# Reading an Antibody Interface on FliT, Substitution by Substitution

The target was protein FliT from *Chitinimonas taiwanensis*.

Target sequence: MAYRDLLLSTQELQTLARQEEWDALLEALPRQQAAQQAIEAAAPNLQQMPAEQREVLVDLLQQVEAANKETMTRIAAWRAEVATILDEIDSTRANAQRLHRAYGA

Starting antibody Fv, with VH and VL each numbered sequentially from 1: VH: EVQLVESGGGLVQPGGSLRLSCAASGYFGDASANNWVRQAPGKGLEWVGMIFPLFDILRYNQKFKDRFTISVDKSKNTLYLQMNSLRAEDTAVYYCARLHFLLSRRIRPYWGQGTLVTVSS VL: DIQMTQSPSSLSASVGDRVTITCRASKTVSNRLAWYQQKPGKAPKLLIYSASSLESGVPSRFSGSGSGTDFTLTISSLQPEDFATYYCQQYRSFPWTFGQGTKVEIK

Structure prediction before any mutation:
């Protein structure tokens, strides 16, 4: 349950980043964060899962990793473009921390 | 697909104050440049200032810095322009404009239809 | 502040004419220059961004050129619906500034 919520919310963020819908992306971040927190609360042990279930979950997590990496790349590119236009964007790093904590940038 | 509607314009005496509102449909503009632009009757466009909430940027045309204040209320999805010490030359249609910054130096503006402020005795 | 100077301030032209409007910046704006069309009683409409890139849905008779300080908006074959005032706007540095506008009247 929580792993599928993580994949879906991650794919939502990736889609929004591809569309350059940055306001919508910020509003979607809490869904991904909630899915991450739910996985941590459940504390699943991958080594104790049946091999078939573990294989499906590993594939899902690889999809999450790939989608997050693309999203991070697009956020970094967008942040750089905004900084170029506005000249002052680098001085506001504290407010960009939401994106940085989620994806680094 | 953002729709912006300004309100709060009207007739005010010199020295008076008004607060203009810009209500937005859809998402709040945290990752957007949220601007006020004015146009005096028969004249051109003049940038008043903007707020970009995600990066904590607030900038004014220095002409207005001490009399005009831009703010947002996220809970109401609304941008504000507080105008104090109004003068006859502040008579204008006031537009709100949300600018999305996109890659390749593209800007995508969404404009409201404007609200008229008349400063007259 | 970067001053944007448009020329001419107004013009009259016939349907089918080629119309050219110029915009000069007091300092380089690189290619961070937009052109807007505004009809009476309406908000401005973006035509050109990045000096020469045509916005989606804008007719191909509109084109922009230039870089640095000198920019041109061209309407290759003026149509009756092109009656409007045109503004250039630089978005290179604060404060963002507009040209004074060019009113295009159809004869």
């Amino acid at each position: 349950m929580a792993y599928r919520d993580l994949l879906l919310s991650t794919q939502e963020l990736q889609t929004l980043a591809r569309q350059e819908e940055w306001d919508a992306l910020l509003e979607a971040l809490p869904r991904q964060q909630a899915a991450q927190q739910a996985i941590e609360a459940a504390a699943p042990n991958l080594q104790q899962m049946p091999a078939e279930q573990r294989e499906v979950l590993v594939d899902l997590l690889q999809q999450v990793e790939a989608a997050n990496k693309e999203t991070m790349t697009r956020i970094a590119a967008w942040r750089a473009e905004v900084a170029t236009i506005l000249d002052e964007i680098d001085s506001t790093r504290a407010n960009a921390q939401r994106l940085h904590r989620a994806y680094g940038a | 697909e953002v729709q912006l509607v300004e309100s709060g314009g009207g007739l005010v005496q010199p020295g008076g104050s008004l607060r203009l509102s810009c209500a937005a449909s859809g998402y709040f503009g945290d990752a957007s440049a949220n601007n006020w632009v004015r146009q005096a009757p028969g004249k051109g466009l003049e940038w008043v200032g903007m707020i970009f909430p995600l990066f904590d940027i607030l900038r004014y045309n220095q002409k207005f810095k001490d009399r005009f204040t831009i703010s947002v209320d996220k809970s109401k999805n609304t941008l504000y322009l507080q105008m104090n010490s109004l003068r006859a030359e502040d008579t204008a249609v006031y537009y709100c404009a949300r600018l999305h910054f996109l890659l390749s130096r593209r800007i995508r503006p969404y404009w409201g239809q404007g609200t008229l402020v008349t400063v007259s005795s | 502040d970067i001053q944007m100077t448009q020329s001419p301030s107004s013009l009259s032209a016939s349907v089918g004419d080629r119309v050219t409007i110029t915009c000069r910046a007091s300092k380089t704006v690189s290619n961070r220059l937009a052109w807007y069309q505004q009809k009476p009683g309406k908000a401005p409409k973006l035509l050109i961004y990045s000096a020469s890139s045509l916005e989606s849905g804008v007719p191909s008779r509109f084109s922009g050129s230039g870089s640095g300080t000198d920019f041109t908006l061209t309407i290759s074959s003026l149509q009756p619906e092109d009656f409007a005032t045109y503004y250039c706007q630089q978005y290179r540095s604060f404060p963002w500034t507009f040209g004074q506008g060019t009113k295009v009247e159809i004869k």

Every structure and every change in binding described here was computed by a model that predicts structures and judges their interfaces; nothing was measured in a laboratory.

## 1. Proline in place of VH Arg59, phenylalanine in place of VL Tyr91

Step 1 changed two residues of the starting design, which served as the first reference. VH Arg59 in CDR-H2 and VL Tyr91 in CDR-L3 both lacked a steady contact with the target. One substitution put proline in place of Arg59, the other phenylalanine in place of Tyr91.

Predicted binding was reduced, and the reference stayed as it was. Pro59 still met nothing, and Phe91 only grazed the target's Ile89. The modelled pose shifted, however, and VH Phe101 lost its backbone hydrogen bond to Trp78 and its packing against Val82. Contacts at the two substituted positions did not explain the result.

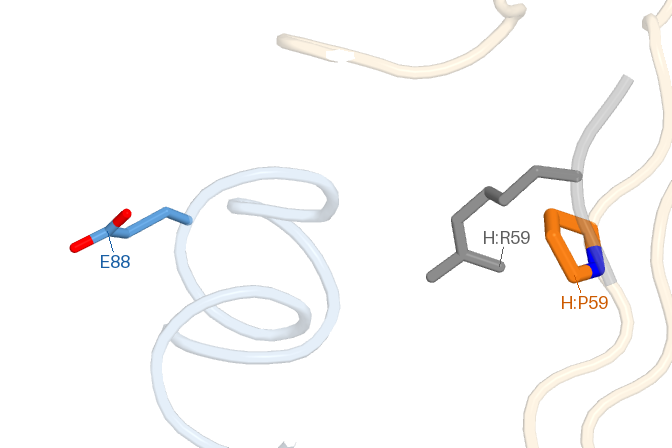
The substitution of proline for VH Arg59, with the old side chain in gray, the new one in orange and the target's Glu88 in blue. Dashes in these pictures mark polar contacts in a single prediction; the text goes by what most predictions agree on, which may be fewer bonds.

## 2. Tyrosine in place of VH His100

VH His100 sat in CDR-H3, where it just reached the target's Asp23. Step 2 made a single substitution, tyrosine in place of His100, which brought a larger aromatic ring and a hydroxyl group.

The modelled interface deteriorated badly. The model could not place the complex with confidence, so no contacts could be read for Tyr100 and none could explain the outcome. His100 remained in the reference.

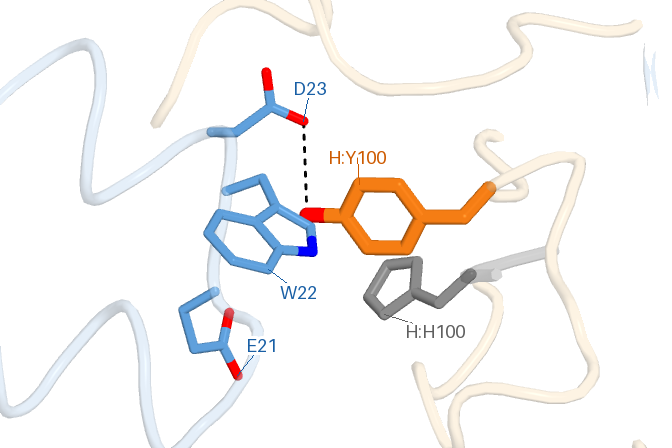
Tyrosine in place of VH His100, near the target's Glu21, Trp22 and Asp23.

## 3. Lysine in place of VH Arg105

VH Arg105, also in CDR-H3, made a hydrogen bond to the target's Glu81 through its backbone. Step 3 tested lysine in place of Arg105, exchanging one positively charged side chain for another.

Predicted binding was essentially unchanged, and the reference was kept. Lys105 made the same backbone hydrogen bond to Glu81. The likely reason is that the substitution preserved both the charge and a contact that did not depend on the side chain.

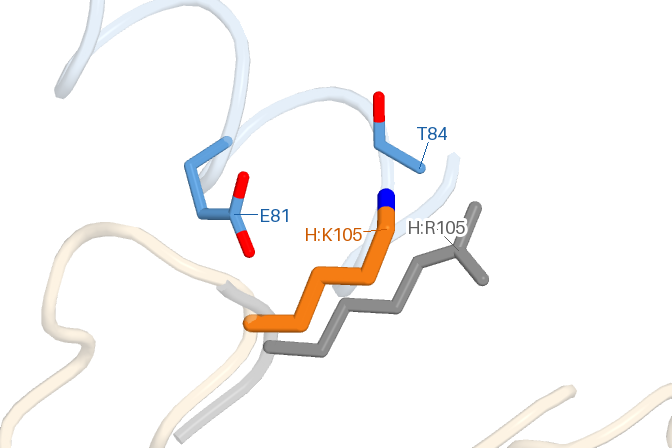
Lysine in place of VH Arg105, with the target's Glu81 and Thr84.

## 4. Serine in place of VH Phe55, asparagine in place of VH Arg108

VH Phe55 in CDR-H2 lay against the target's Val82, while VH Arg108 in CDR-H3 came just within reach of Glu21. Step 4 placed serine at the first position and asparagine at the second.

The variant was expected to be a much weaker binder, and neither change was kept. Again the model gave no trustworthy placement, so the new contacts were unknown. Serine is small and polar, a poor substitute for an aromatic ring beside valine, which may have contributed. The loss of arginine's charge could have mattered too, and the step did not separate them.

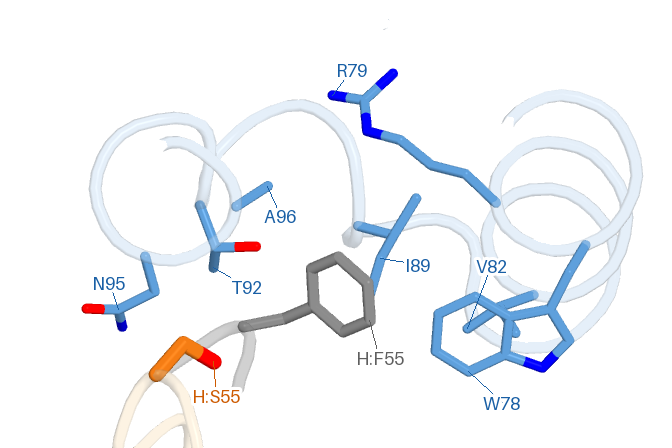
Serine in place of VH Phe55, laid onto the earlier design's pose, with target residues including Trp78, Arg79 and Val82.

## 5. Valine in place of VH Leu99, tyrosine in place of VH His100

Step 5 returned to CDR-H3 with a pair of neighbouring substitutions. VH Leu99 had no steady contact with the target, and His100 still only brushed Asp23. Valine went in place of Leu99 and tyrosine in place of His100.

This time the modelled interaction got stronger, and both substitutions entered the reference. Tyr100 now packed against Asp23 and hydrogen-bonded to it, a plausible source of the gain because tyrosine combines a broad ring with a polar hydroxyl. Yet the same tyrosine had fared badly beside Leu99 in Step 2, so the pair must share the credit. Val99 itself still touched nothing on the target.

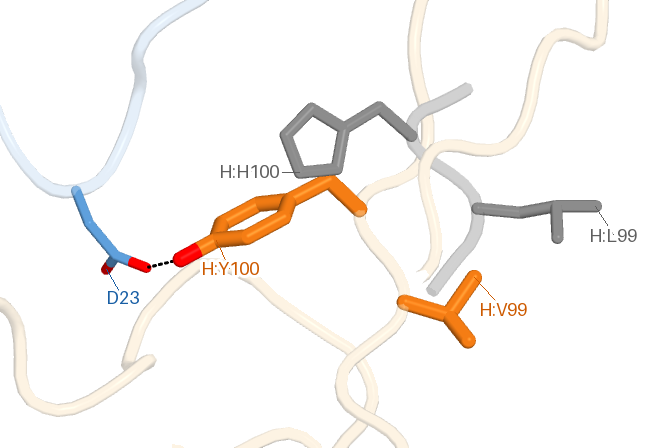
Valine in place of VH Leu99 and tyrosine in place of VH His100, with the target's Asp23.

## 6. Asparagine in place of VH Gly29, valine in place of VH Tyr100

VH Gly29 in CDR-H1 barely met Asp23, whereas the newly installed Tyr100 both packed on that residue and hydrogen-bonded to it. Step 6 put asparagine in place of Gly29 and valine in place of Tyr100.

The double substitution was predicted to diminish binding sharply, and the reference was unchanged. Asn29 did gain a hydrogen bond to Asp23 and packed against Asp23 and Leu26, but Val100 merely skimmed Trp22 and Asp23. Valine cannot make a side-chain hydrogen bond, which may be why the new contacts at position 29 were not enough.

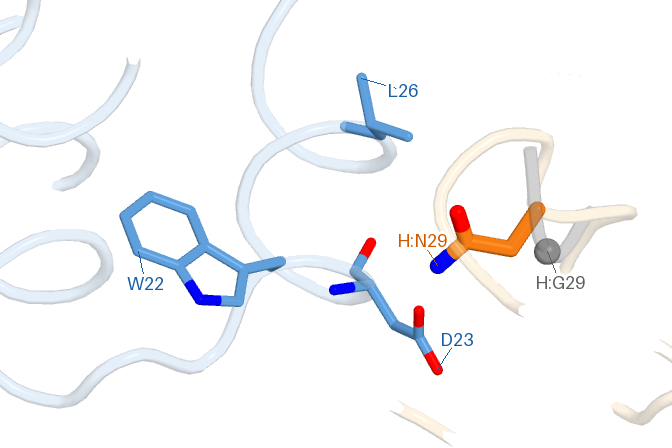
Asparagine in place of VH Gly29, with the old binder laid onto the new pose and the target's Trp22, Asp23 and Leu26.

## 7. Asparagine in place of VH Tyr100

Step 7 examined position 100 by itself. Tyr100 still packed on Asp23 and hydrogen-bonded to it, and asparagine took its place, keeping a polar side chain but losing the ring.

Predicted binding was greatly reduced, so tyrosine stayed. Asn100 made only glancing contact with Asp23. Its smaller size probably mattered: polarity alone did not preserve the interaction.

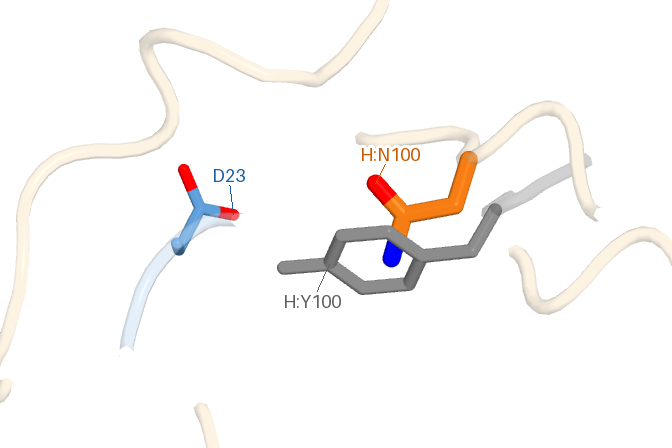
Asparagine in place of VH Tyr100, with the target's Asp23.

## 8. Asparagine in place of VL Arg92

VL Arg92 in CDR-L3 packed against the target's Glu88, a pairing of opposite charges. Step 8 substituted asparagine for Arg92, removing the positive charge.

The modelled interface improved, and Asn92 was carried forward. The new residue had no steady contact with the target. Elsewhere, VL Arg32 came to rest on Ile85, while VH Leu103 lost its packing on Glu81. These modest exchanges did not clearly explain the gain.

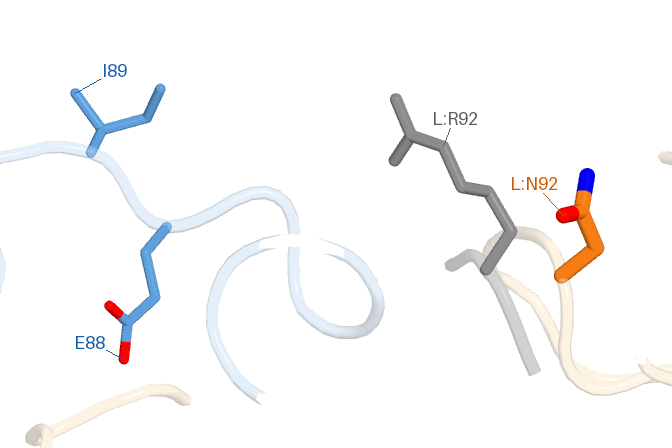
Asparagine in place of VL Arg92, with the target's Glu88 and Ile89.

## 9. Leucine in place of VH Ile51, histidine in place of VH Arg108

By now VH Arg108 formed a salt bridge with the target's Glu21. VH Ile51 in CDR-H2 had no steady target contact. Step 9 put leucine in place of Ile51 and histidine in place of Arg108.

The result was expected to be a weaker binder, and the reference held. Leu51 remained without a contact, and His108 lost the one its predecessor had made. Histidine is mostly uncharged at neutral pH, so the missing salt bridge is a reasonable explanation, though the substitutions were not tested apart.

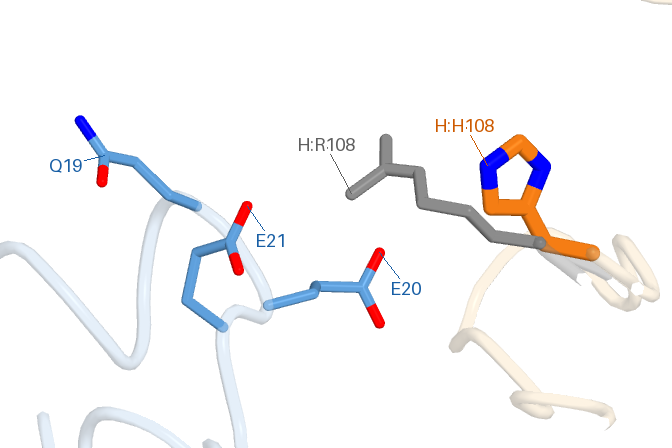
Histidine in place of VH Arg108, with the target's Gln19, Glu20 and Glu21.

## 10. Phenylalanine in place of VH Leu54, leucine in place of VH Tyr100

VH Leu54 in CDR-H2 packed against Leu26 and Trp78 of the target, and Tyr100 kept its packing and hydrogen bond with Asp23. Step 10 introduced phenylalanine in place of Leu54 and leucine in place of Tyr100.

The modelled interaction got weaker, and neither substitution was adopted. Phe54 preserved both of the old contacts, but Leu100 barely reached Asp23. Leucine has no hydroxyl with which to replace tyrosine's hydrogen bond, a likely part of the loss.

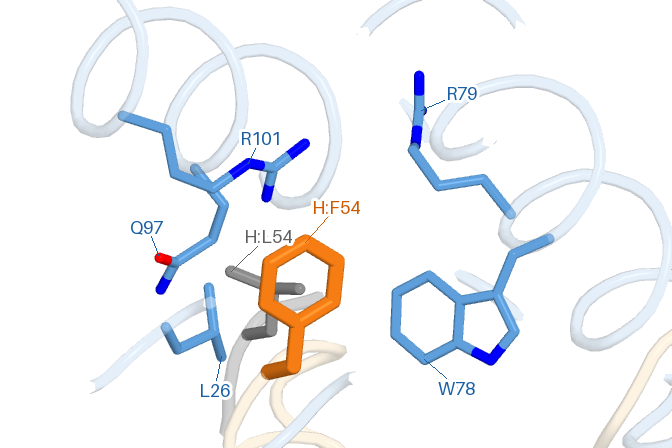
Phenylalanine in place of VH Leu54, with target residues including Leu26, Trp78 and Arg79.

## 11. Phenylalanine in place of VH Tyr27, aspartate in place of VH Phe101, glutamate in place of VH Arg108

Step 11 altered three VH residues. Tyr27 in CDR-H1 packed on Asp23, Ala24 and Glu27. Phe101 in CDR-H3 packed on Val82, Ile85 and Leu86 and made a backbone hydrogen bond to Trp78. Arg108 held its salt bridge with Glu21. They became phenylalanine, aspartate and glutamate respectively.

The modelled interface deteriorated severely, and the reference was retained. With no reliable placement, the new contacts could not be read. Charge offers one likely reason: aspartate suits a greasy patch poorly, and glutamate would face the target's own glutamate. The share of each substitution remained unknown.

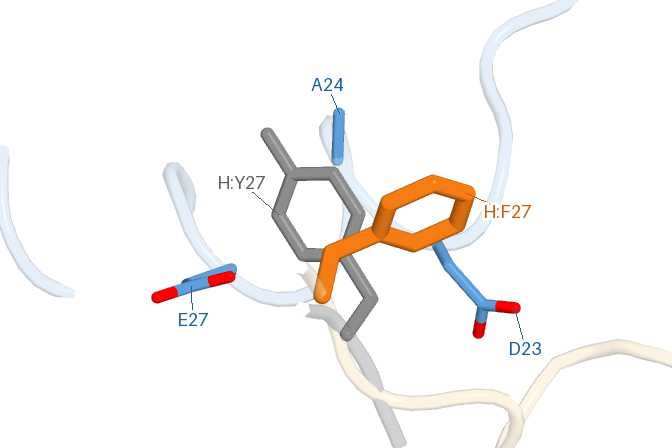
Phenylalanine in place of VH Tyr27, laid onto the earlier design's pose, with the target's Asp23, Ala24 and Glu27.

## 12. Valine in place of VH Asp56, lysine in place of VH Leu103, tryptophan in place of VL Phe94

VH Asp56 in CDR-H2 packed on the target's Arg93. VH Leu103 in CDR-H3 packed on Glu20 and Ala77, with a backbone hydrogen bond to Glu20, and VL Phe94 in CDR-L3 lay on Leu86. Step 12 replaced them with valine, lysine and tryptophan, in that order.

Predicted binding was reduced, and all three substitutions were dropped. Trp94 kept the contact with Leu86 and added a hydrogen bond to its backbone. Lys103 kept its contacts with Glu20 but lost Ala77 and came near Arg74, where like charges may have repelled. Val56 only grazed Asn95. No single change could be blamed.

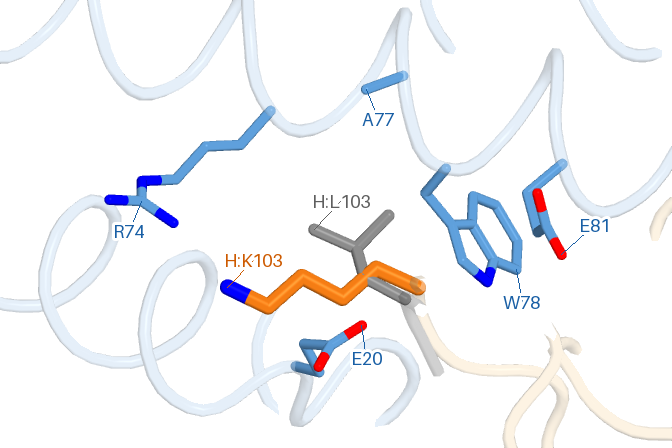
Lysine in place of VH Leu103, with target residues including Glu20, Arg74 and Ala77.

## 13. Glycine in place of VH Asp30, glycine in place of VH Ser32, glutamine in place of VL Glu55

Two of the substitutions in Step 13 fell in CDR-H1: glycine in place of Asp30, whose backbone hydrogen-bonded to the target's Asp23, and glycine in place of Ser32, which scarcely touched Asp23. The third put glutamine in place of VL Glu55 in CDR-L2, which had no steady target contact.

The trio was predicted to boost binding, and all three joined the reference. Gly30 retained the backbone hydrogen bond, and as the pose shifted Gly29 gained one to Asp23 as well. Removing the negative charge of Asp30 near Asp23 may have helped, but the step did not isolate it.

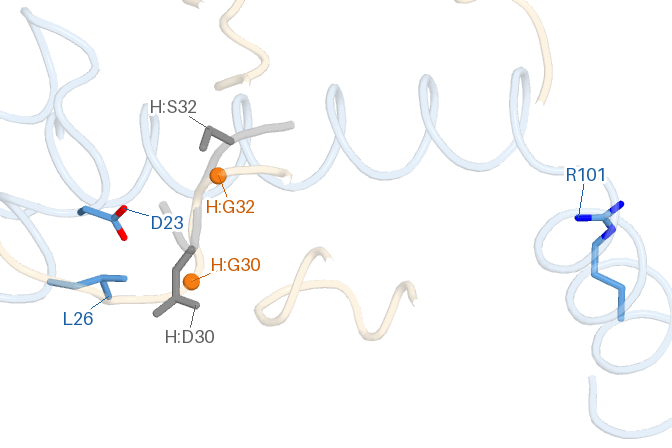
Glycine in place of VH Asp30 and VH Ser32, with the target's Asp23, Leu26 and Arg101.

## 14. Asparagine in place of VH Tyr27

After the shift, VH Tyr27 packed on the target's Leu26 and Glu27. Step 14 put asparagine in place of Tyr27, a smaller and more polar side chain.

Predicted binding stayed about level, and Tyr27 was kept. Asn27 packed on Asp23, Ala24 and Glu27 and hydrogen-bonded to Glu27, while VH Phe55 lost its packing on Trp78. The new polar contact may have offset the loss of the aromatic ring.

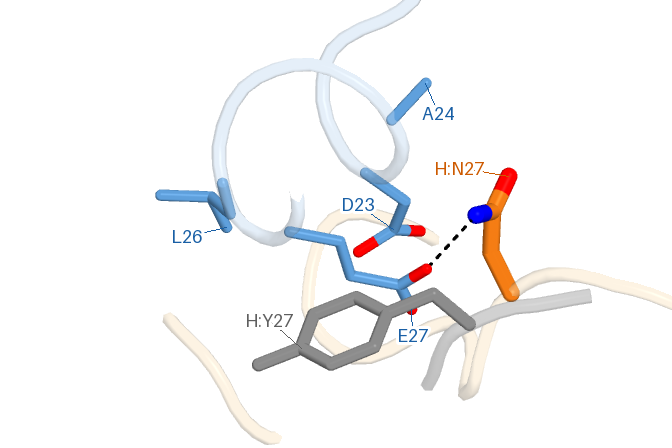
Asparagine in place of VH Tyr27, with the target's Asp23, Ala24, Leu26 and Glu27.

## 15. Serine in place of VH Gly32, glycine in place of VH Leu102

Step 15 restored serine in place of Gly32, which only brushed Asp23, and put glycine in place of VH Leu102, a CDR-H3 residue packed on the target's Glu20.

The variant was expected to be a far weaker binder, so the reference did not change. Ser32 touched Asp23 as lightly as glycine had, and Gly102 made only faint contact with Glu20 and Glu81. Glycine has no side chain to fill leucine's space, a probable factor, although the two substitutions were made together.

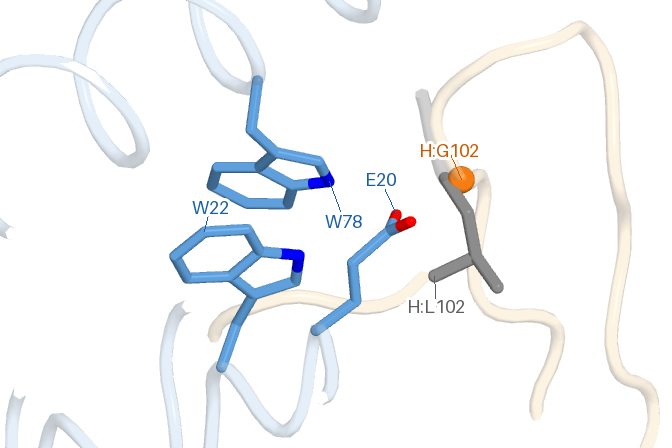
Glycine in place of VH Leu102, with the target's Glu20, Trp22 and Trp78.

## 16. Proline in place of VH Arg105

In the current reference, VH Arg105 did more than in Step 3: besides its backbone hydrogen bond to Glu81, it packed on Ile85 and formed a salt bridge with Glu88. Step 16 put proline in place of Arg105.

The modelled interaction became much weaker, and arginine stayed. Pro105 only skimmed Glu81, and the pose moved. Proline carries no charge and stiffens the backbone, which plausibly cost both the salt bridge and the backbone contact.

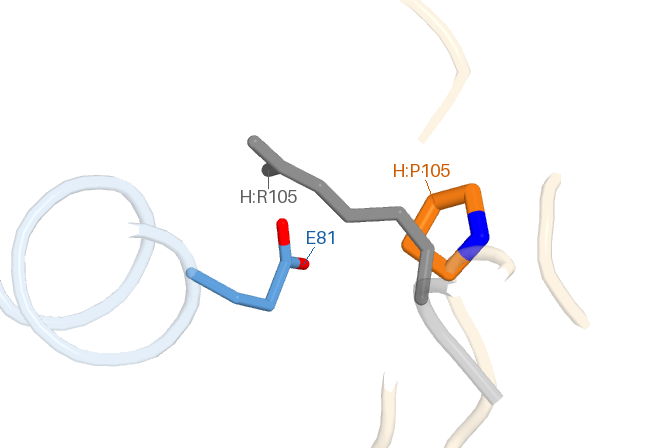
Proline in place of VH Arg105, with the old binder laid onto the new pose and the target's Glu81.

## 17. Isoleucine in place of VH Phe55, threonine in place of VH Arg59, glycine in place of VH Tyr100

VH Phe55 now packed on Trp78, Val82 and Leu86 of the target. VH Arg59 packed on Asp90 and Thr92 and had a salt bridge with Asp90, and Tyr100 held Asp23. Step 17 replaced these with isoleucine, threonine and glycine.

A large drop in predicted binding followed, and none of the three was kept. Ile55 packed on Arg79 and Val82, Thr59 just touched Gln97, and Gly100 had no steady contact. Losing a charge, a hydroxyl and two aromatic rings together could account for the drop, but not for how much each contributed.

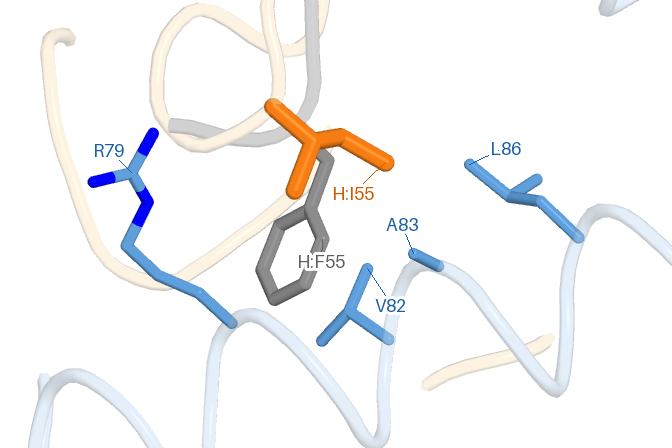
Isoleucine in place of VH Phe55, with the old binder laid onto the new pose and the target's Arg79, Val82, Ala83 and Leu86.

## 18. Aspartate in place of VH Leu102

Step 18 tested VH Leu102 alone, still packed on the target's Glu20, with aspartate in its place.

The substitution was predicted to diminish binding greatly, and Leu102 remained. Asp102 still packed on Glu20, but now set one negative charge close to another. That repulsion is the likeliest reason. Nearby, VH Arg106 also lost its salt bridge with Glu20.

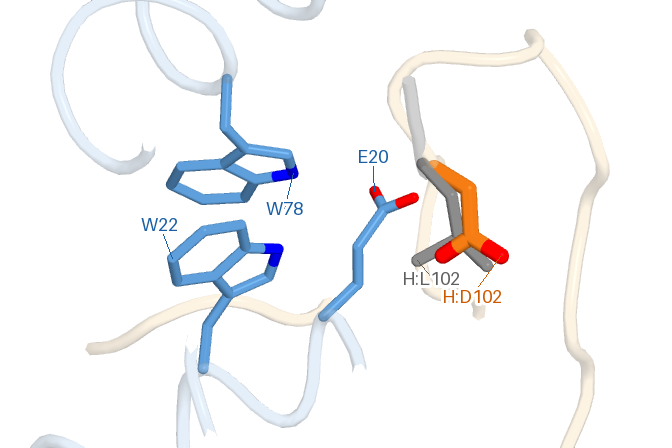
Aspartate in place of VH Leu102, with the target's Glu20, Trp22 and Trp78.

## The best design

The strongest predicted binder was the reference set in Step 13, and its modelled interaction was far stronger than that of the starting design. It carried Gly30, Gly32, Val99 and Tyr100 in VH, and Gln55 and Asn92 in VL.

Best design, VH and VL: VH: EVQLVESGGGLVQPGGSLRLSCAASGYFGGAGANNWVRQAPGKGLEWVGMIFPLFDILRYNQKFKDRFTISVDKSKNTLYLQMNSLRAEDTAVYYCARVYFLLSRRIRPYWGQGTLVTVSS VL: DIQMTQSPSSLSASVGDRVTITCRASKTVSNRLAWYQQKPGKAPKLLIYSASSLQSGVPSRFSGSGSGTDFTLTISSLQPEDFATYYCQQYNSFPWTFGQGTKVEIK

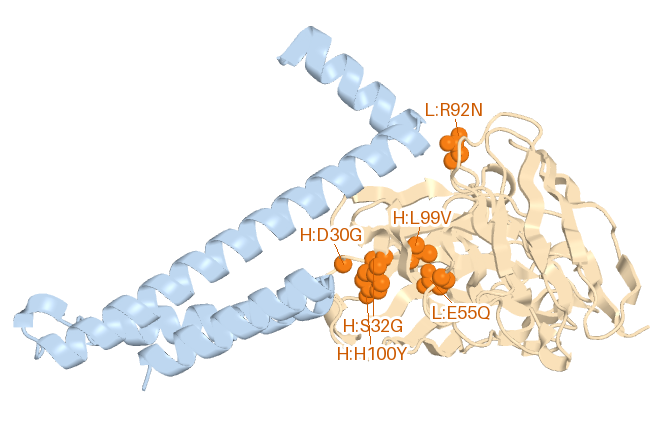
The whole final complex, with the target in pale blue, the binder in pale orange and the side chains that differ from the start as orange spheres.

## What this target wants from a binder

The predictions favored a binder whose CDR-H3 carries much of the interface. At VH position 100 they favored tyrosine, with its ring and hydroxyl, against Asp23. Asparagine alone was much weaker, and valine, leucine and glycine appeared only in weaker combinations. Tyrosine also seemed to depend on its neighbor, since it helped with Val99 but not with Leu99.

Position 102 favored leucine beside Glu20; aspartate alone was far worse, and glycine fell in a losing pair. Position 105 favored a positive charge and a backbone free of proline, although lysine was tested only in the starting design.

FliT's acidic residues also appeared to reward arginine at VH 108, near Glu21, and at VH 59, near Asp90. Its nonpolar patch around Val82 and Leu86 appeared to suit phenylalanine at VH 55 and 101. These four lessons are tentative, because every replacement there was tested alongside others.

In CDR-H1, glycines at 30 and 32 arrived with a VL change, so their separate value is unknown, while position 27 accepted asparagine in place of tyrosine. Asparagine at VL 92 was favored over arginine for reasons the contacts did not reveal.

The predictions advise against placing acidic side chains near Glu20, and give a weaker warning about lysine at VH 103, near Arg74.